The target is Prp, a ribosomal processing cysteine protease from Bacillales. Its binding site spans a helical surface, neighbouring strands and the loops beside them, and the binder is an antibody Fv.

Target sequence: MIAVEILYDGSNIKGFTVEGHAEYAQYGEDIVCSSVSILTIGTINSIIRMCKKEIKIEQDDGYIQVLLPKSIMKKDEAIILLTSMIYNLKDLEQNYPNNIQVLTK

Starting binder: VH: QVQLVQSGGEVKKPGASVKVSCKASGYTFTNSIISWVRQAPGQGLEWMGWIYFGDGDTKYAQKVQGRVSMTIDTHTSTANMELRSLRSDDTAVYYCAKRSYVRIGLVWSYKTHVWGQGTTVTVSS VL: DVVMTQSPLSLPVTLGQPASISCRSSQSLLDEDDFTELSWFQQRPGQSPRRLIYKVSFRTSGVPDRFSGSGSGTDFTLKISRVEAEDVGVYYCMQTLQLPYTFGGGTKVEIK

Structure prediction before any mutation:
């Protein structure tokens, strides 16, 4: 079971956590793990490209945390990309309800 | 799973030098930051400095600046901390702590610290 | 240097009861990205330290949810909601805003 939790500062998305995913540098083990990896890390890479601001993440065994710098958190590009990421993760949850859970407000 | 193994404890006289080693079990230190922290008997933790594995960039705490050298031997994947001109107040347990990082596309991902078991250095006349 | 001041120095607690540890920094720990660079470490007897909390309130993976961090600016708190026997040890706050990185003096938690 992979758990994705969306983090908020008021109504703004400030980041997210992913738990139950062993290692983000190792893709292609199963469809849910691979999908979560590309949806999360791929979205962050897109935000870096579009907002031109470095993002650093915390990682441990089966866990990552992404926090957005405050200067990015309110940019339209970041909001749209994170919203799209959440929509796609929720669609994945609907198709694989025993393999992923997405926690939003 | 990475384990850090430190060299054994040492007893030294004032004015001598000590070298504490720190080696990752089974893996290299590439893309790592190695920090050194000491703890005098019954006292708190004191940060001494860090070194980047790869380019060897170092930063030292002012209190030990001039007496400390941190190095990495790439052949043995071993980090070393040398403290010179030892004084009795250098008696402490010396820890190494490693933080690994990786770049995935443009994002930098940092793992939590892995600590060595500690090396006791005793400085007595 | 940033001075980190912890209180109390010693904290005897009863099993199953809460514990609260305070940490104060000599300056704000807010960085240019509005992240607060304050961590909490635990050192069990005879063991190396381990990080419990980073950026004030985020638990390191595998840290039980009975540990929580809070605070802002210069005043920070680590709470243990229900102390267990394995929580005995010394707790340190640490700032990583600027070099040299500095620790608080430590708080020894013991079962009374």
């Amino acid at each position: 079971m992979i758990a994705v939790e969306i983090l908020y500062d008021g109504s703004n998305i400030k980041g997210f956590t992913v738990e139950g995913h062993a290692e983000y540098a190792q893709y292609g083990e199963d469809i849910v793990c691979s999908s979560v990896s590309i949806l999360t890390i791929g979205t962050i890479n897109s935000i870096i490209r579009m907002c031109k601001k470095e993002i650093k993440i915390e990682q441990d065994d089966g866990y990552i945390q992404v926090l957005l710098p405050k200067s990015i958190m309110k940019k339209d590009e970041a909001i749209i990309l994170l919203t799209s990421m959440i929509y796609n993760l929720k669609d994945l949850e609907q198709n694989y309800p025993n393999n992923i859970q997405v926690l939003t407000k | 799973q990475v384990q850090l193994v430190q060299s054994g404890g040492e007893v030294k006289k004032p004015g001598a030098s000590v070298k504490v080693s720190c080696k990752a079990s089974g893996y290299t230190f590439t893309n790592s930051i190695i920090s050194w922290v000491r703890q005098a008997p019954g006292q708190g933790l004191e940060w001494m400095g860090w070194i980047y594995f790869g380019d060897g960039d170092t930063k030292y705490a002012q209190k030990v600046q001039g007496r400390v050298s941190m190095t990495i031997d790439t052949h043995t994947s071993t980090a070393n901390m040398e403290l010179r001109s030892l004084r009795s107040d250098d008696t402490a347990v010396y820890y190494c702590a490693k933080r690994s990082y990786v770049r995935i596309g443009l994002v930098w991902s940092y793992k939590t610290h892995v600590w060595g078991q500690g090396t006791t250095v005793t400085v007595s006349s | 240097d940033v001075v980190m001041t912890q209180s109390p120095l010693s904290l005897p607690v009863t099993l199953g009861q809460p514990a609260s540890i305070s940490c104060r920094s000599s300056q704000s720990l807010l960085d240019e990205d509005d992240f607060t660079e304050l961590s909490w470490f635990q050192q069990r007897p005879g063991q190396s330290p381990r990080r419990l909390i980073y950026k004030v309130s985020f638990r390191t993976s595998g840290v039980p949810d009975r540990f929580s961090g809070s605070g802002s600016g210069t005043d920070f708190t680590l709470k243990i909601s229900r102390v267990e026997a394995e929580d005995v040890g010394v707790y340190y706050c640490m700032q990583t805003l600027q070099l040299p990185y500095t620790f608080g003096g430590g708080t020894k938690v013991e079962i009374k």

Numbering runs sequentially along each chain. Binder residues are marked VH or VL, and unmarked residues belong to the target. All structures and binding effects are model predictions, so experiments might show something different. Each mutant is built on the running best, initially the starting binder, and compared with it.

True or false: with VH Trp108→Phe + VL Phe35→Ala + VL Phe58→His, the binder no longer binds as well as the running best.

Prediction: True, it binds far less well and has no reliable pose. In CDR-H3, VH Trp108 hydrogen-bonds to Glu54, while VL Phe35 (CDR-L1) rests on Leu67, Leu68 and Pro69, and VL Phe58 (CDR-L2) on Gln65 and Leu67. Shrinking all three probably sacrifices too much packing.

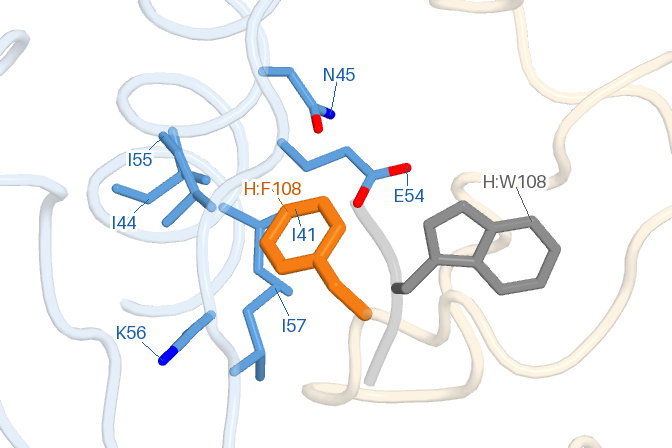
VH Trp108→Phe near Glu54 and Ile57, with the old side chain gray, the new one orange and target residues blue. Dashes in these pictures mark polar contacts in a single prediction; the text follows the consensus of the predictions, so the two can differ.

Can the VH Trp108→His + VH Ser109→Thr + VL Asp33→Trp mutant out-bind the running best?

Prediction: No, it falls far short. Tryptophan cannot reproduce the salt bridge from VL Asp33 to Lys53, and histidine offers Glu54 less surface. Threonine may also crowd Ile57, against which VH Ser109 sits, although no dependable complex emerges to confirm this.

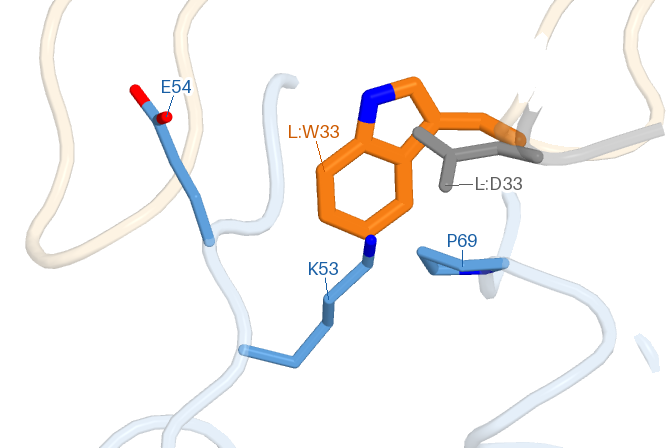
VL Asp33→Trp near Lys53, Glu54 and Pro69.

Does VH Tyr110→Ser + VL Tyr54→Arg + VL Ser61→Ala strengthen the binder's hold?

Prediction: No, binding gets much weaker and the placement uncertain. VH Tyr110 lies against Lys56, framework residue VL Tyr54 touches Glu58 and hydrogen-bonds to Gln65, and VL Ser61 meets Asp60 and Tyr63. Losing two rings along these strands is a plausible cause.

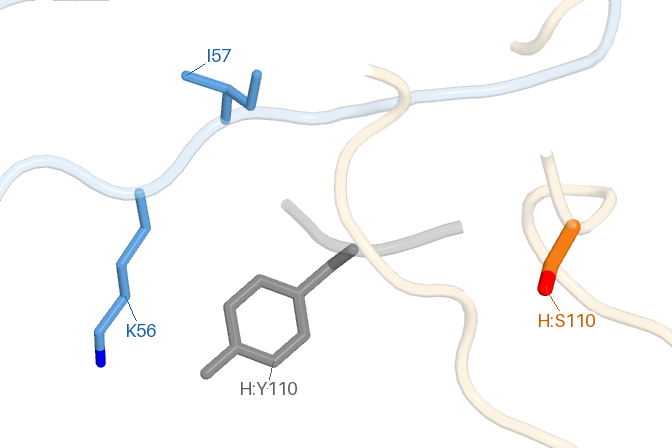
VH Tyr110→Ser near Lys56 and Ile57.

How does VL Asp34→Asn + VL Phe58→Arg alter recognition of the target?

Prediction: Recognition worsens sharply, with no convincing binding mode. Asparagine lacks the charge that pairs VL Asp34 with Lys70. Arginine probably suits the nonpolar Leu67 poorly and may be repelled by nearby Lys14.

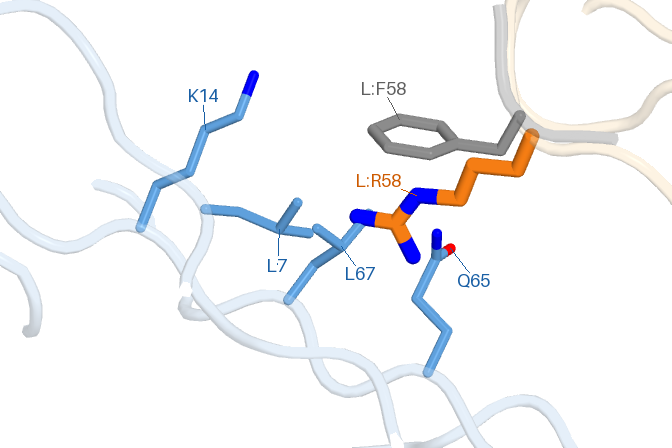
VL Phe58→Arg near Leu7, Lys14, Gln65 and Leu67.

Does VH Tyr110→Gly + VL Phe58→Ser leave affinity intact?

Prediction: No, affinity drops steeply and the model cannot place the binder reliably. The rings covering Lys56 and Leu67 both disappear. Glycine may also loosen the stretch where the VH Tyr110 backbone hydrogen-bonds to those of Ile57 and Gln59.

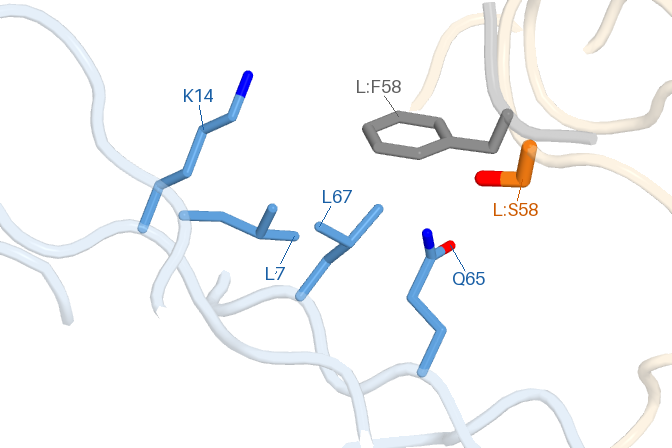
VL Phe58→Ser near Gln65 and Leu67.

True or false: with VH Ser32→Ala + VH Val102→Arg, the binder no longer binds as well as the running best.

Prediction: False; it binds better, and this mutant becomes the running best. VH position 32, in CDR-H1, makes no lasting target contact before or after, and VH position 102 only grazes Gln59 in either form. These contacts do not explain the gain.

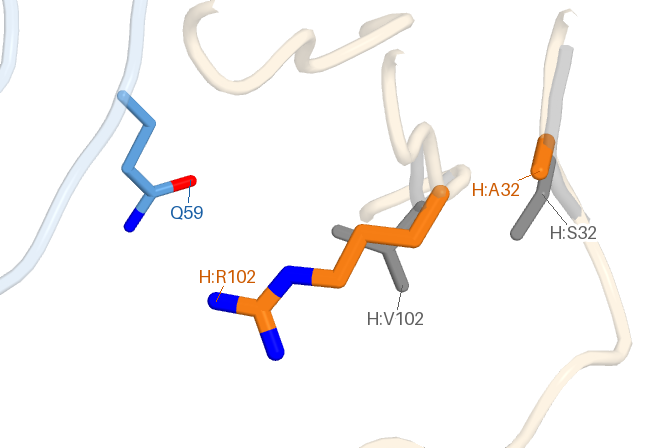
VH Val102→Arg and VH Ser32→Ala, shown with Gln59.

Can the VH Tyr110→Leu + VL Phe35→Leu mutant out-bind the running best?

Prediction: No, it trails by a wide margin and lacks a trustworthy pose. Leucine is hydrophobic but branched. It may be a poor stand-in for a flat ring against Lys56, against the patch from Leu67 to Pro69, or at both.

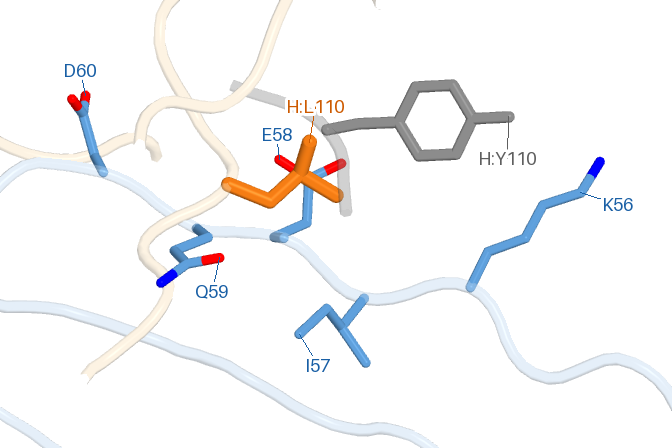
VH Tyr110→Leu near Lys56, Ile57 and Gln59.

Does VH Leu106→Lys + VL Asp33→Val + VL Asp34→Glu strengthen the binder's hold?

Prediction: No, binding weakens greatly and the geometry is unresolved. VH Leu106 nestles against Ile48 and Arg49, so lysine would bring like charges together. Valine forfeits the salt bridge to Lys53, while glutamate keeps a charge for Lys70 but lengthens its reach. Any of these could contribute.

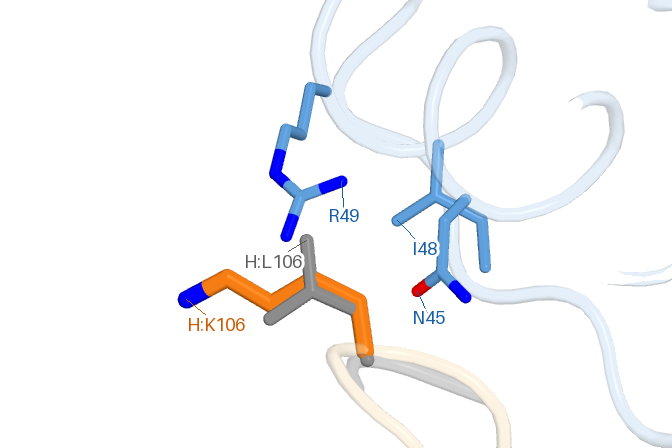
VH Leu106→Lys near Asn45, Ile48 and Arg49.

How does VH Trp108→Tyr + VH Tyr110→Asp + VL Asp34→Ile alter recognition?

Prediction: Recognition becomes much worse, and no clear arrangement emerges. Isoleucine cannot form the salt bridge to Lys70. Aspartate might attract Lys56, but it gives up a ring, and the ring beside Glu54 shrinks too. That may unsettle the CDR-H3 backbone bonds to Ile55, Ile57 and Gln59.

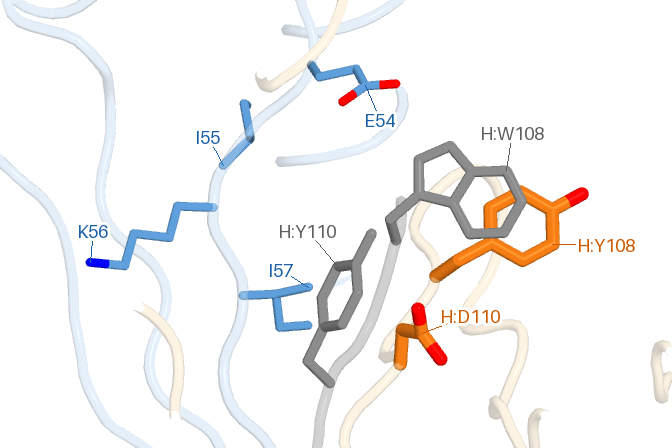
VH Trp108→Tyr and VH Tyr110→Asp near Glu54, Lys56 and Ile57.

Does VH Gly105→Pro + VL Phe58→Tyr leave affinity intact?

Prediction: No, affinity falls heavily and the docking is doubtful. VH Gly105 only brushes Asn45, but the residues on either side hydrogen-bond to Asn45 through their backbones, and rigid proline could distort that turn. Tyrosine retains a ring for Gln65 and Leu67, making it the less likely cause.

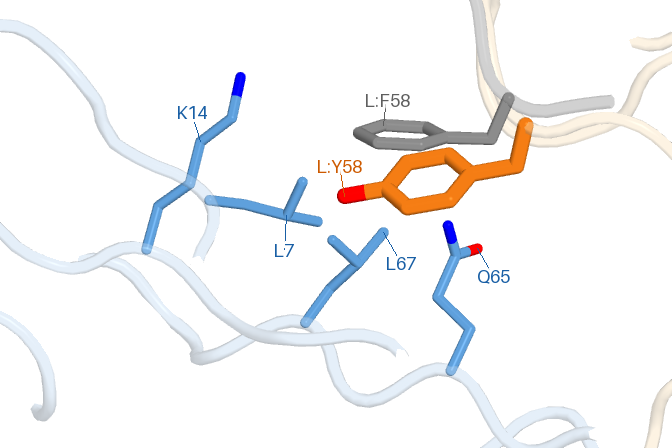
VL Phe58→Tyr near Lys14, Gln65 and Leu67.

True or false: with VH Leu106→Asp + VH Ser109→Ala + VL Phe58→Tyr, the binder no longer binds as well as the running best.

Prediction: False; it binds better, and all three substitutions are carried forward. VH Asp106 adds a salt bridge to Arg49 while keeping the contacts with Asn45 and Ile48. VL Tyr58 still covers Gln65 and Leu67 and gains a hydrogen bond to Lys14. VH Ala109 packs against Ile57 and Gln59, giving up serine's hydrogen bond to Gln59, while VH Arg102 now forms one. Better pairing with the basic residues probably helps, though no single substitution can be credited.

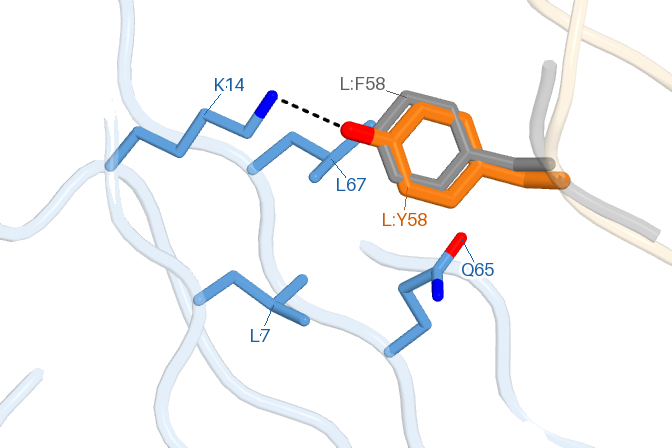
VL Phe58→Tyr with Leu7, Lys14, Gln65 and Leu67.

Can the VH Gly105→Phe + VH Ala109→Ser + VL Tyr54→Ile mutant out-bind the running best?

Prediction: No, it falls well behind, without a settled pose. Phenylalanine may not fit the turn beside Asn45 and Arg49, and isoleucine cannot hydrogen-bond to Gln65 as VL Tyr54 does. Serine at VH position 109 is compatible with earlier complexes, so it seems a lesser suspect.

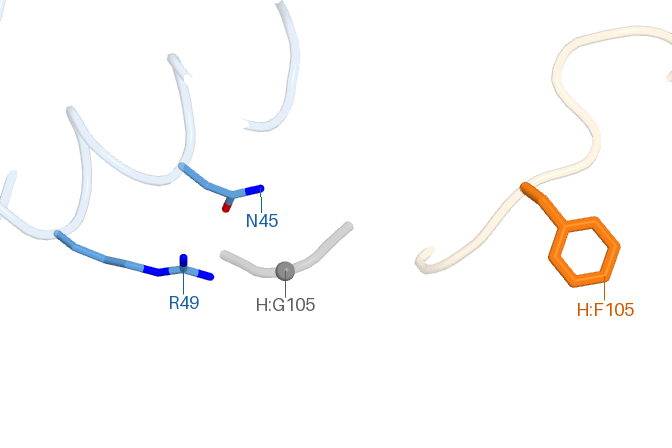
VH Gly105→Phe near Asn45 and Arg49.

Does VH Ile104→Val + VH Ala109→Pro + VL Tyr58→Lys strengthen the binder's hold?

Prediction: No, binding is far weaker and the orientation unclear. Valine has less reach toward Ile41, and proline could bend the segment paired with Ile57 and Gln59. Lysine replaces the hydrogen-bond partner of Lys14 with a like charge and removes the ring from Leu67.

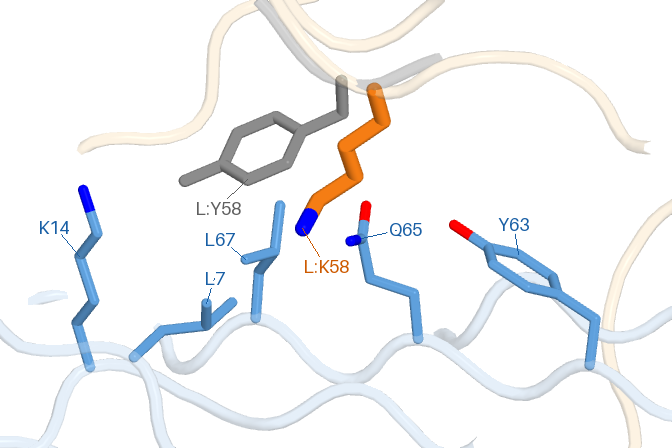
VL Tyr58→Lys near Lys14, Gln65 and Leu67.

How does VH Arg99→Leu + VL Tyr58→Phe alter recognition?

Prediction: Recognition deteriorates badly, leaving no credible pose. The CDR-H3 salt bridge from VH Arg99 to Glu58 goes, as does the hydroxyl that reaches Lys14. Since earlier designs dock with VL Phe58, the lost salt bridge is the likelier cause.

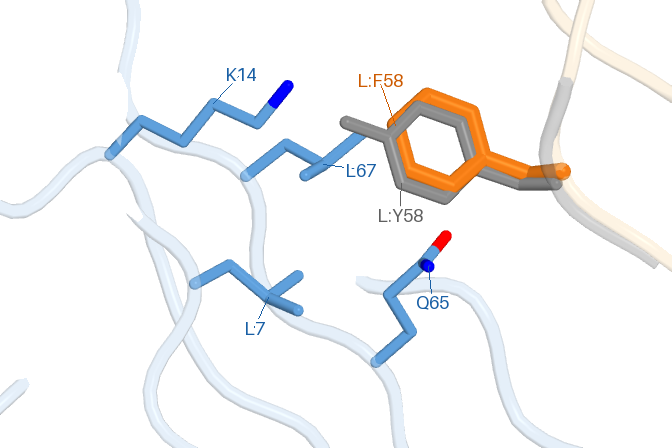
VL Tyr58→Phe near Lys14, Gln65 and Leu67.

Does VH Ile104→Leu + VH Trp108→Leu leave affinity intact?

Prediction: No, affinity drops a long way and the complex is poorly defined. Leucine changes the branching against Ile41 and replaces the broad ring beside Glu54. Shape, and not just hydrophobicity, seems to matter at one or both positions.

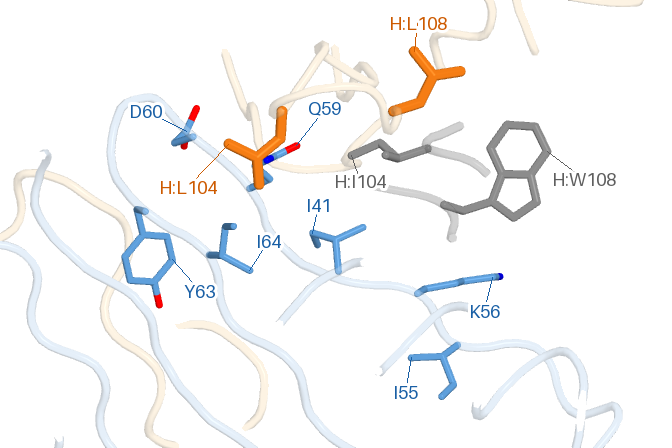
VH Trp108→Leu and VH Ile104→Leu near Ile41, Ile55 and Lys56.

The best design overall carries VH Ser32→Ala + VH Val102→Arg + VH Leu106→Asp + VH Ser109→Ala + VL Phe58→Tyr. It is predicted to bind far better than the starting binder, with a confidently modelled interface.

Final binder: VH: QVQLVQSGGEVKKPGASVKVSCKASGYTFTNAIISWVRQAPGQGLEWMGWIYFGDGDTKYAQKVQGRVSMTIDTHTSTANMELRSLRSDDTAVYYCAKRSYRRIGDVWAYKTHVWGQGTTVTVSS VL: DVVMTQSPLSLPVTLGQPASISCRSSQSLLDEDDFTELSWFQQRPGQSPRRLIYKVSYRTSGVPDRFSGSGSGTDFTLKISRVEAEDVGVYYCMQTLQLPYTFGGGTKVEIK

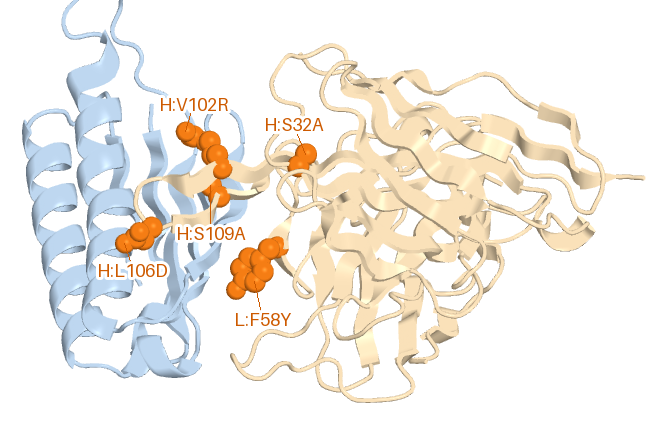
The whole final complex, with the target pale blue, the binder pale orange and side chains that differ from the start as orange spheres.

The predictions favor a CDR-H3 whose backbone hydrogen-bonds to Asn45, Ile57 and Gln59. VH Ile104 and VH Val107 supply nonpolar contact with the helix, VH Gly105 allows the turn, and small VH Ala109 fits against Ile57. They also favor aromatic side chains at VH Trp108, VH Tyr110, VL Phe35, VL Tyr54 and VL Tyr58, the last two offering hydroxyls to Gln65 and Lys14.

The preferred charges complement the target: VH Asp106 faces Arg49, VL Asp33 faces Lys53, VL Asp34 lies by Lys70, and VH Arg99 and VL Arg51 pair with Glu58. The predictions argue against shrinking the rings, breaking salt bridges, placing positive charge near Arg49 or Lys14, and putting proline or extra bulk into the CDR-H3 tip. Because every mutant combines substitutions, these preferences are inferences rather than isolated effects.